# Substitutions in a nanobody against a DUF3781 protein

The target, a DUF3781 domain-containing protein from Bacteroidota: METFDNEGVKHNWYKLTSSEYEGEKYKSEILDKICYSDLVYGRINKKLNQQLSKDQIEEMIITIIKETDSSGFNKKGKNIYITNNCRNVRLTINSYTNRIITADKLNNEQQTVNNVNMKQAK

The starting nanobody: QVQLQESGGGLVQAGGSLRLSCAASGRTFRIFGMGWFRQAPGKEREFVAAIDLVFDSTKYVDSVKGRFTISRDNSKNTVYLEMNSLKPEDTAVYYCGADERYRTDLDNEDNYNYWGQGTQVTVSS

Here is the predicted structure of the unmutated complex.
Amino acid sequence: METFDNEGVKHNWYKLTSSEYEGEKYKSEILDKICYSDLVYGRINKKLNQQLSKDQIEEMIITIIKETDSSGFNKKGKNIYITNNCRNVRLTINSYTNRIITADKLNNEQQTVNNVNMKQAK
Amino acid sequence: QVQLQESGGGLVQAGGSLRLSCAASGRTFRIFGMGWFRQAPGKEREFVAAIDLVFDSTKYVDSVKGRFTISRDNSKNTVYLEMNSLKPEDTAVYYCGADERYRTDLDNEDNYNYWGQGTQVTVSS
Repeated sequence: METFDNEGVKHNWYKLTSSEYEGEKYKSEILDKICYSDLVYGRINKKLNQQLSKDQIEEMIITIIKETDSSGFNKKGKNIYITNNCRNVRLTINSYTNRIITADKLNNEQQTVNNVNMKQAK
Repeated sequence: QVQLQESGGGLVQAGGSLRLSCAASGRTFRIFGMGWFRQAPGKEREFVAAIDLVFDSTKYVDSVKGRFTISRDNSKNTVYLEMNSLKPEDTAVYYCGADERYRTDLDNEDNYNYWGQGTQVTVSS
């Protein structure tokens, strides 16, 4: 068992924080390469019920990405979802092209327990 | 251009309440956020509260958490600061600011493009 007690040691050596590591890689690449189609500005304004300029939208999107912790970056299929609970927003980005697809306000019903106290009553 | 007008200041006894209003006019559809700052005599201006007008997230300085509430009226270009359980250390001129650029630092006064003239809040013991 002396050399084969390596299972415990090997399990410890194989503990990877792959989700955190991949989140940082996604964040860095997206901040470097994010791009915007002409149609996305209208879509984002419509989703958010806003009339922001292109420059305002780009600044807003970059700011949200920068302040979102790496754990909020989740790849699902061909898209990366960037969830920022403090800002009540999720961004959807194509992982191959780094094109922003949309931005959505979060729904409290899907994030009940730990996030309810971060929202303010209106 | 955006113009900001504060109102609702005054004299109140400790433990009392006041509600400040900041009415925005002009090109208000370009505003990402609004915030309240205050300046006591002989002190630097300090952050009090801010609201993100796109997502409705809020931020408060620790000394006012649980006592002050920032909110807005969707049908009017007005932001409110409801101040409860007021203390003498809350005495200050309260300024409303507006930010045309979405930034992480809602508590950084240098990011605010427009300012009101201020309203005096005095809390007597």

The site spans target helix residues including L48, Q56, E59, M60, T63, I64, E67 and R87, strand residues N88, V89 and K105, and a loop carrying Q50 and L52. All three of the nanobody's binding loops, CDR1 to CDR3, reach it. Numbering runs sequentially along each chain and follows no antibody scheme.

All structures and binding effects here are model predictions, so experiments might show something different. Each mutant is made from and compared with the baseline, the best design so far.

## Y102D and T104S

What happens when CDR3 takes Y102D and T104S?

The modelled interaction gets much weaker. Binder Y102 lies against target M60, T63 and R87 and hydrogen-bonds to E59 and R87, while binder T104 touches target E67. The mutant cannot be placed reliably. Trading an aromatic ring for a short acid near target M60 and E59 is a plausible cause, though T104S may contribute.

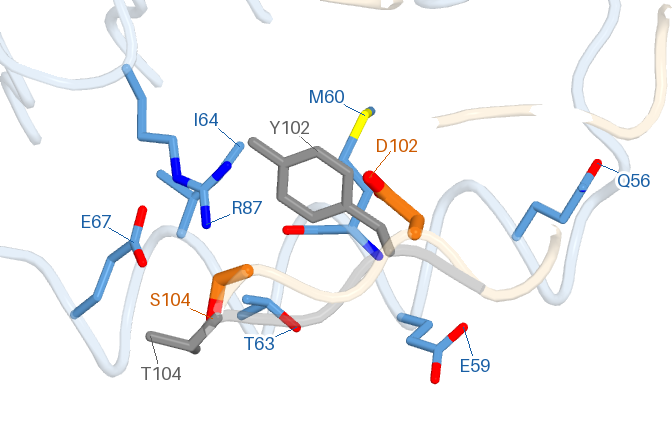
Y102D and T104S near target M60, T63, E67 and R87, with old side chains gray, new ones orange and target residues blue. The close-ups each come from a single predicted structure, whose polar contacts are dashed; the text goes by what most predictions agree on, which may be fewer bonds.

## F32W and D52Y

How do F32W in CDR1 and D52Y in CDR2 fare?

The calculation strongly disfavors them. Binder F32 rests on target L52, Q56 and M60, and binder D52 forms a salt bridge with target R87. No dependable pose emerges for the mutant. Both substitutions add bulk and one removes a charge, so either could be responsible.

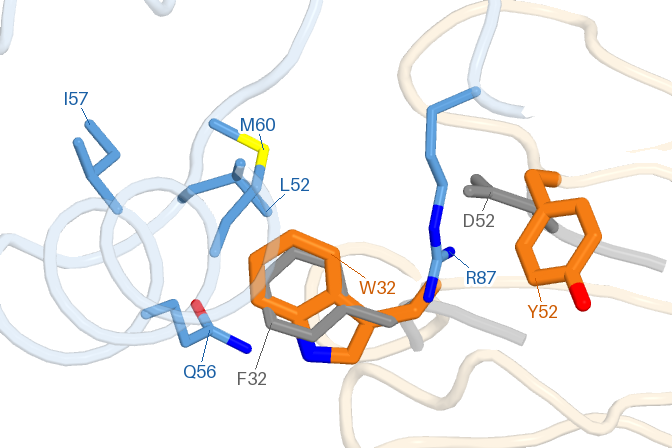
F32W and D52Y with target L52, Q56, M60 and R87.

## F29I and R30K

What follows from F29I and R30K, neighbors in CDR1?

The modelled interaction becomes much stronger, and this mutant is the new baseline. Binder F29 only grazes target Q51 and L52, and I29 has no steady contact. Where binder R30 makes a backbone hydrogen bond to target Q56, K30 hydrogen-bonds to target Q50 and lies against L52. The pose shifts, and binder F32 leaves target M60. Lysine's greasy stem and polar tip may suit this target loop, but the two substitutions are not separated.

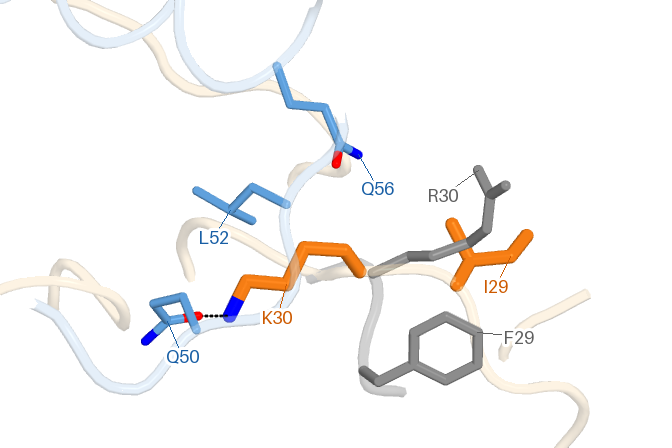
F29I and R30K with target Q50, L52 and Q56.

## I51L and Y102L

What do two leucines, I51L in CDR2 and Y102L in CDR3, do?

They are heavily disfavored by the calculation. Binder I51 has no lasting target contact, whereas Y102 sits against target M60, T63, I64 and R87 and hydrogen-bonds to R87. The mutant's placement is uncertain. Leucine offers neither a flat ring nor a hydroxyl, making Y102L the likelier cause, although I51L could disturb the nanobody internally.

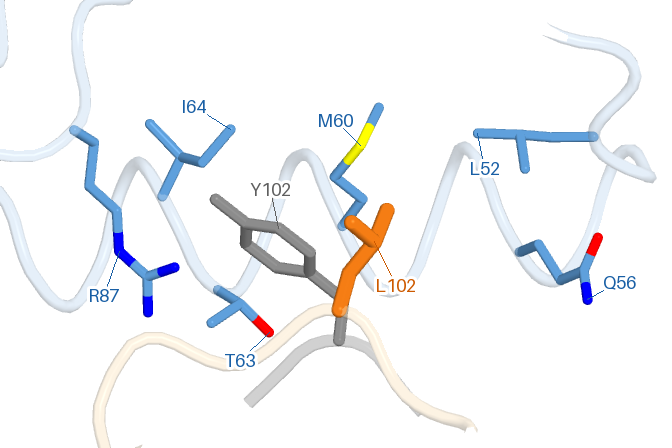
Y102L with target M60, T63, I64 and R87.

## F32L and L106K

How does the interface respond to F32L in CDR1 with L106K in CDR3?

The modelled interaction weakens. Binder F32 rests on target L52 and Q56, which the smaller L32 only brushes. Binder L106 skims target R87, and K106 brings a positive charge near that arginine. In the shifted pose, binder I29 meets target Q51 and binder L53 makes a backbone hydrogen bond to target Q50, but binder K30 loses its contacts. Looser packing and charge repulsion may both matter.

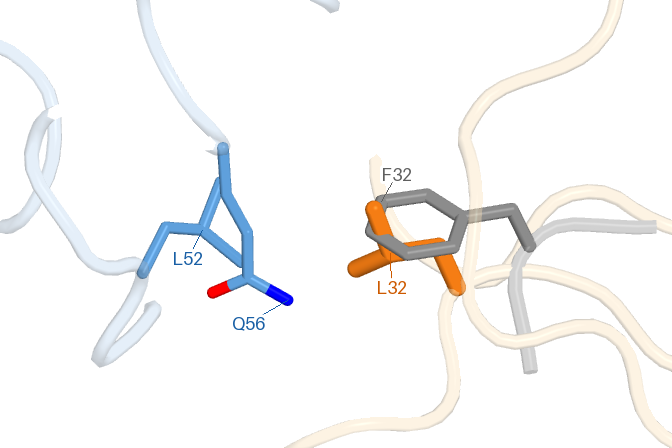
F32L beside target L52 and Q56.

## K30S and D56S

What comes of two serines, K30S in CDR1 and D56S in CDR2?

A much weaker modelled interaction results. Binder K30's hold on target Q50 and L52 gives way to a faint touch of S30 on target Q56. Binder position 56 is marginal both before and after. The pose shifts, bringing binder I29 against target Q51. Losing lysine's reach is a reasonable explanation, though D56S also removes a charge near target K105.

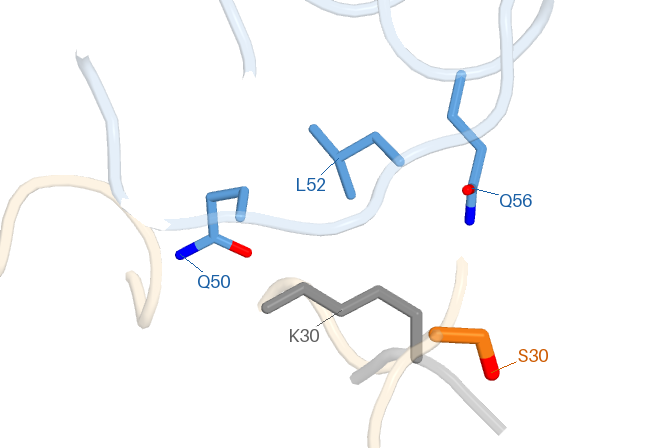
K30S with target Q50, L52 and Q56.

## S57A

Does removing a CDR2 hydroxyl with S57A matter?

The calculation favors it, and S57A joins F29I and R30K in the baseline. Serine and alanine both lie against target R87, but the pose shifts and binder L106 now settles against that arginine too. A small nonpolar side chain may let the loops fit more closely around it.

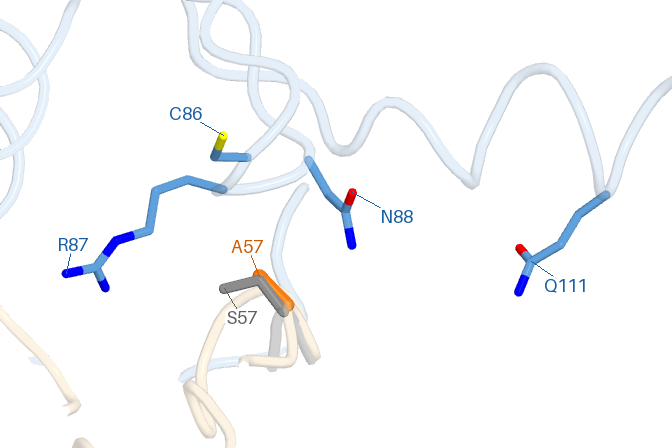
S57A with target C86, R87 and N88.

## V54W

What does a tryptophan, V54W, do in CDR2?

It makes the modelled interaction far weaker. Binder V54 fits against target Q50 and M60, and the mutant has no trustworthy pose. The space that holds valine is probably too tight for an indole ring.

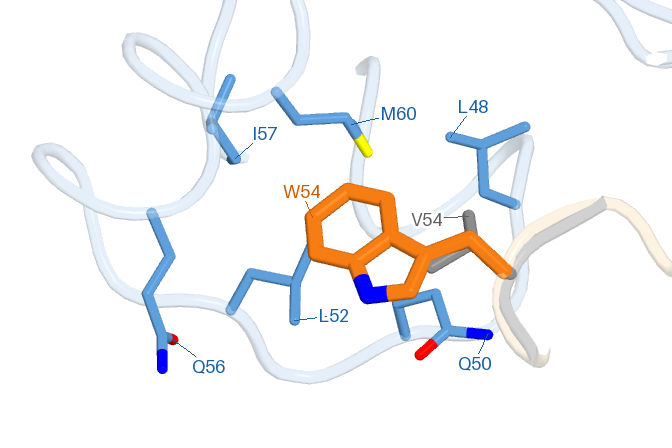
V54W with target L48, Q50, L52 and M60.

## F32L and F55N

How does F32L in CDR1 fare alongside F55N in CDR2?

The pair is strongly disfavored by the calculation. Binder F55 nestles among target L48, M60, I64, V89 and K105, with a backbone hydrogen bond to N88, while binder F32 covers target L52 and Q56. The mutant finds no convincing position. Polar asparagine seems poorly matched to that largely hydrophobic patch, but F32L may share the blame.

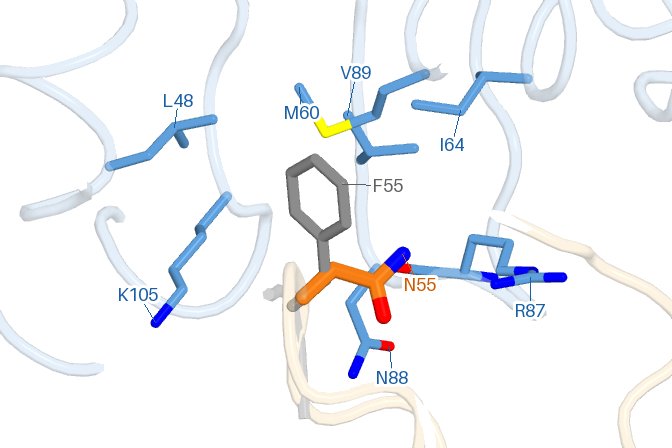
F55N with target L48, M60, I64, V89 and K105.

## V54D and R101M

What is the effect of V54D in CDR2 with R101M in CDR3?

The modelled interaction weakens sharply. In the baseline, binder V54 touches target Q50 and M60, and binder R101 forms a salt bridge with target E59. The new contacts cannot be read with confidence. Aspartate may be costly to bury beside target M60, and methionine cannot keep the salt bridge; either could account for the loss.

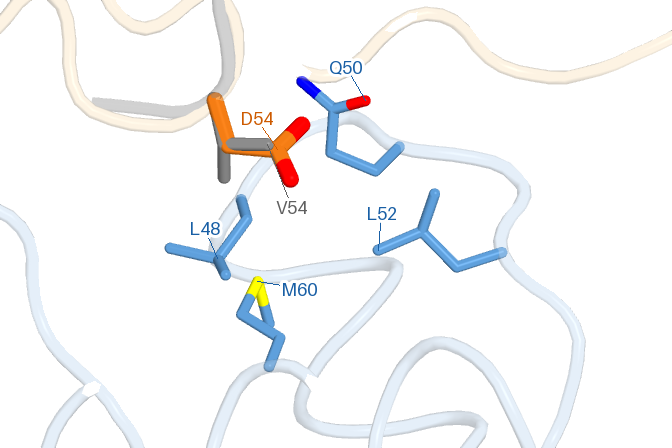
V54D with target L48, Q50, L52 and M60.

## F55I and Y102R

What if F55I in CDR2 and Y102R in CDR3 replace two aromatic rings?

The calculation disfavors this by a wide margin. Binder F55 and Y102 both cover target M60 and I64, and without them no reliable pose appears. Isoleucine may fill the patch less fully, and arginine would put a like charge near target R87. Their separate effects are unknown.

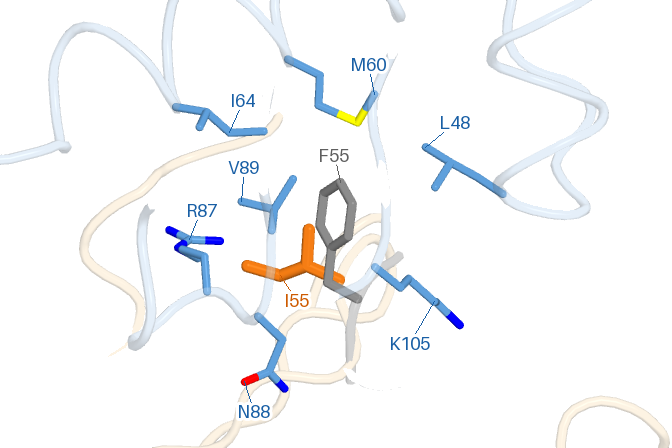
F55I with target L48, M60, I64 and V89.

## V54P

How does CDR2 take a proline, V54P?

The modelled interaction is much weaker. Binder P54 keeps valine's contact with target M60 but drops Q50. Binder K30 also loses target Q50 and L52, and binder L106 leaves target R87. New contacts, binder I29 with target Q51 and a hydrogen bond from binder T104 to target E67, do not compensate. Proline's constrained backbone may reshape the loop and unsettle its neighbors.

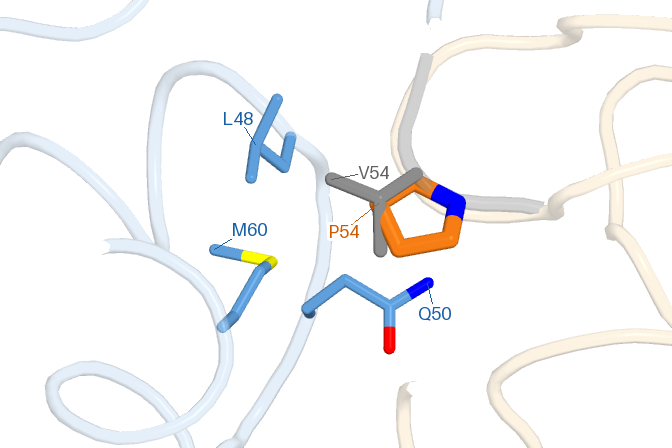
V54P with target L48, Q50 and M60.

## F55T

What does F55T do on its own in CDR2?

It is disfavored by the calculation. Binder T55 keeps the backbone hydrogen bond to target N88 and adds a hydrogen bond to the backbone of target R87. However, the ring's packing against target L48, M60, I64, V89 and K105 is gone, and binder T104 loses target E67. The new bond seems to repay only part of that cost.

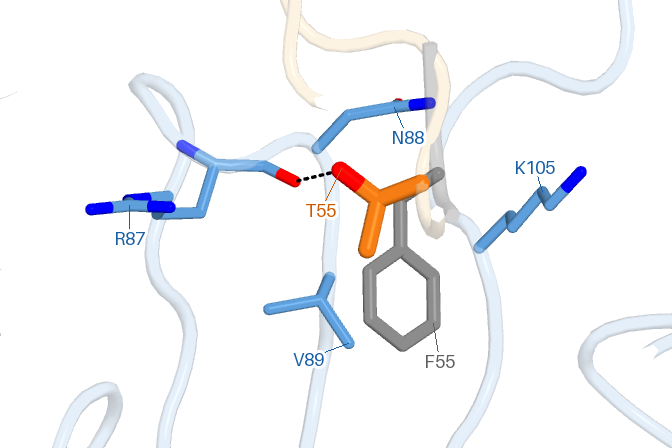
F55T with target R87, N88, V89 and K105.

## F55G

And what of F55G at the same position?

Here the modelled interaction gets far weaker, and the nanobody has no settled placement. Glycine offers neither phenylalanine's cover for target L48, M60, I64 and V89 nor threonine's hydroxyl, and it may loosen the loop. That could explain why it fares worse than F55T.

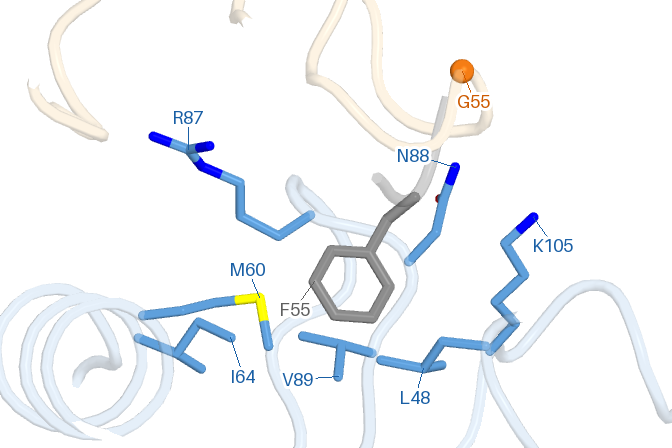
F55G with target L48, M60, I64 and V89.

## M34N and N113K

What changes with M34N in CDR1 and N113K in CDR3?

The modelled interaction stays about the same, and neither substitution is carried forward. Neither binder position makes steady contact with the target before or after, which probably explains the indifference.

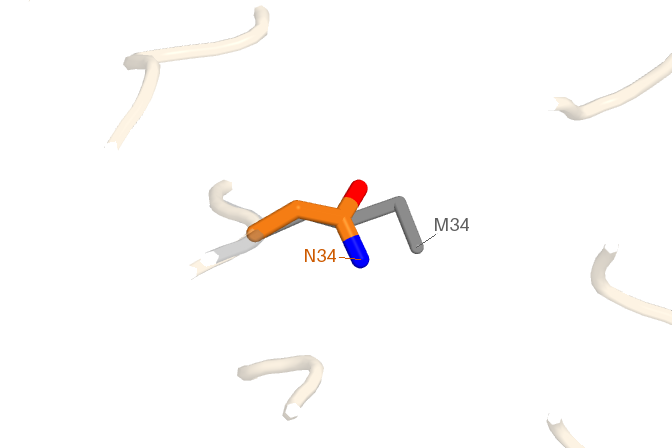
M34N, with no target residue near enough to be drawn.

## A57F

How does a ring in place of alanine, A57F, fare in CDR2?

The calculation strongly disfavors it. Binder F57 keeps alanine's contact with target R87 and adds C86, and binder T104 also reaches target R87. Yet binder D56 loses a salt bridge with target K105, and binder Y102 loses its packing against target R87 and its backbone hydrogen bond to T63. The ring appears to gain its own contacts by displacing more useful ones.

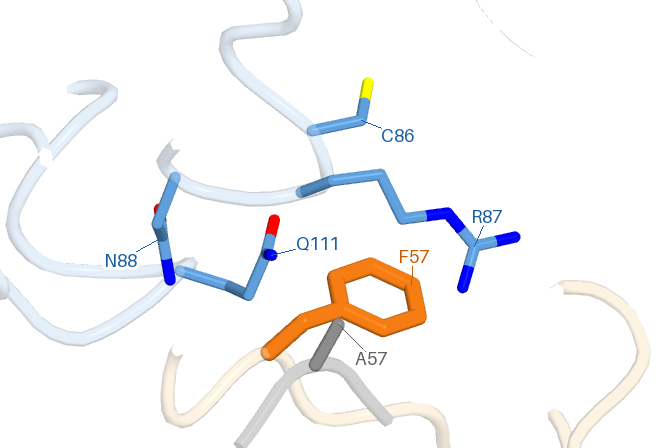
A57F with target C86, R87 and N88.

## D56P

What happens when D56P puts a proline in CDR2?

The modelled interaction weakens greatly. In this baseline, binder D56 forms a salt bridge with target K105. P56 merely rests against that lysine and makes a backbone hydrogen bond to target N88. Binder K30, F55 and Y102 lose their hydrogen bonds to target Q50, N88 and R87, respectively. Both the missing charge and a stiffer backbone may contribute.

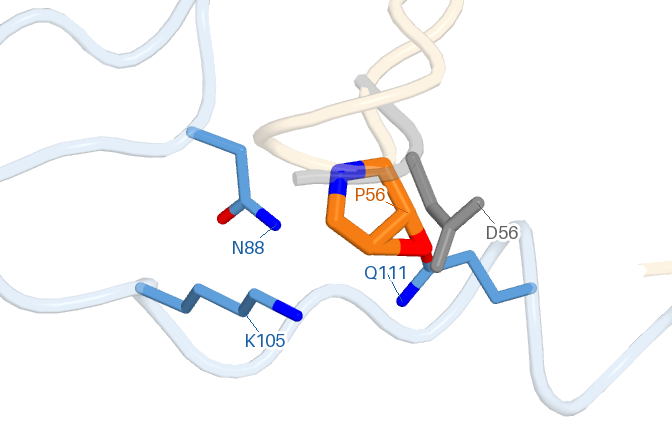
D56P with target N88, K105 and Q111.

## The resulting design

The best design overall carries F29I, R30K and S57A. Its modelled interaction is much stronger than the starting nanobody's, and its interface is predicted with confidence.

Its sequence: QVQLQESGGGLVQAGGSLRLSCAASGRTIKIFGMGWFRQAPGKEREFVAAIDLVFDATKYVDSVKGRFTISRDNSKNTVYLEMNSLKPEDTAVYYCGADERYRTDLDNEDNYNYWGQGTQVTVSS

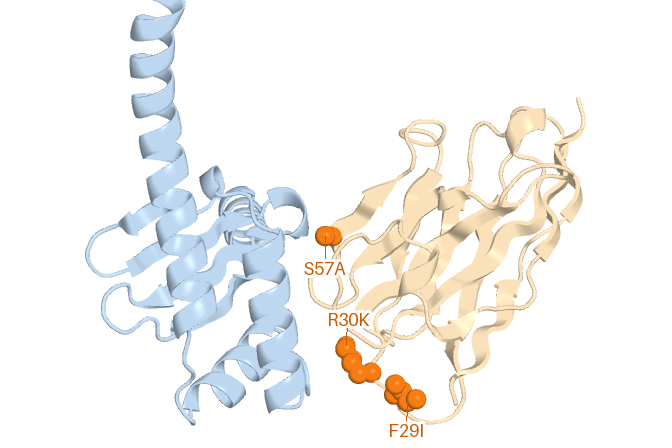
The whole complex, with the target pale blue, the binder pale orange and the side chains of F29I, R30K and S57A as orange spheres.

## What this target wants from a binder

The predictions favor aromatic side chains over the hydrophobic patch around target M60 and I64. Binder F55 extends that cover to target L48 and V89, while binder Y102 adds a hydrogen bond to target R87. Single substitutions support the role of F55; Y102 is only ever changed alongside another residue.

Around this core, the calculation prefers compact nonpolar side chains at binder V54 and A57. It also favors binder K30, introduced together with I29, reaching target Q50 and L52. The preferred design pairs opposite charges: binder D52 with target R87, binder D56 with target K105, and binder R101 with target E59. Binder F32, T104 and L106 add packing, and the backbone of binder R103 hydrogen-bonds to target R87.

The predictions argue against large rings at binder positions 54 and 57, proline at 54 or 56, and small or polar residues at 55. Paired substitutions suggest, less directly, avoiding a positive charge near target R87 or an acid against target M60. A new contact is not enough by itself, since several disfavored mutants gain one while losing others across the interface.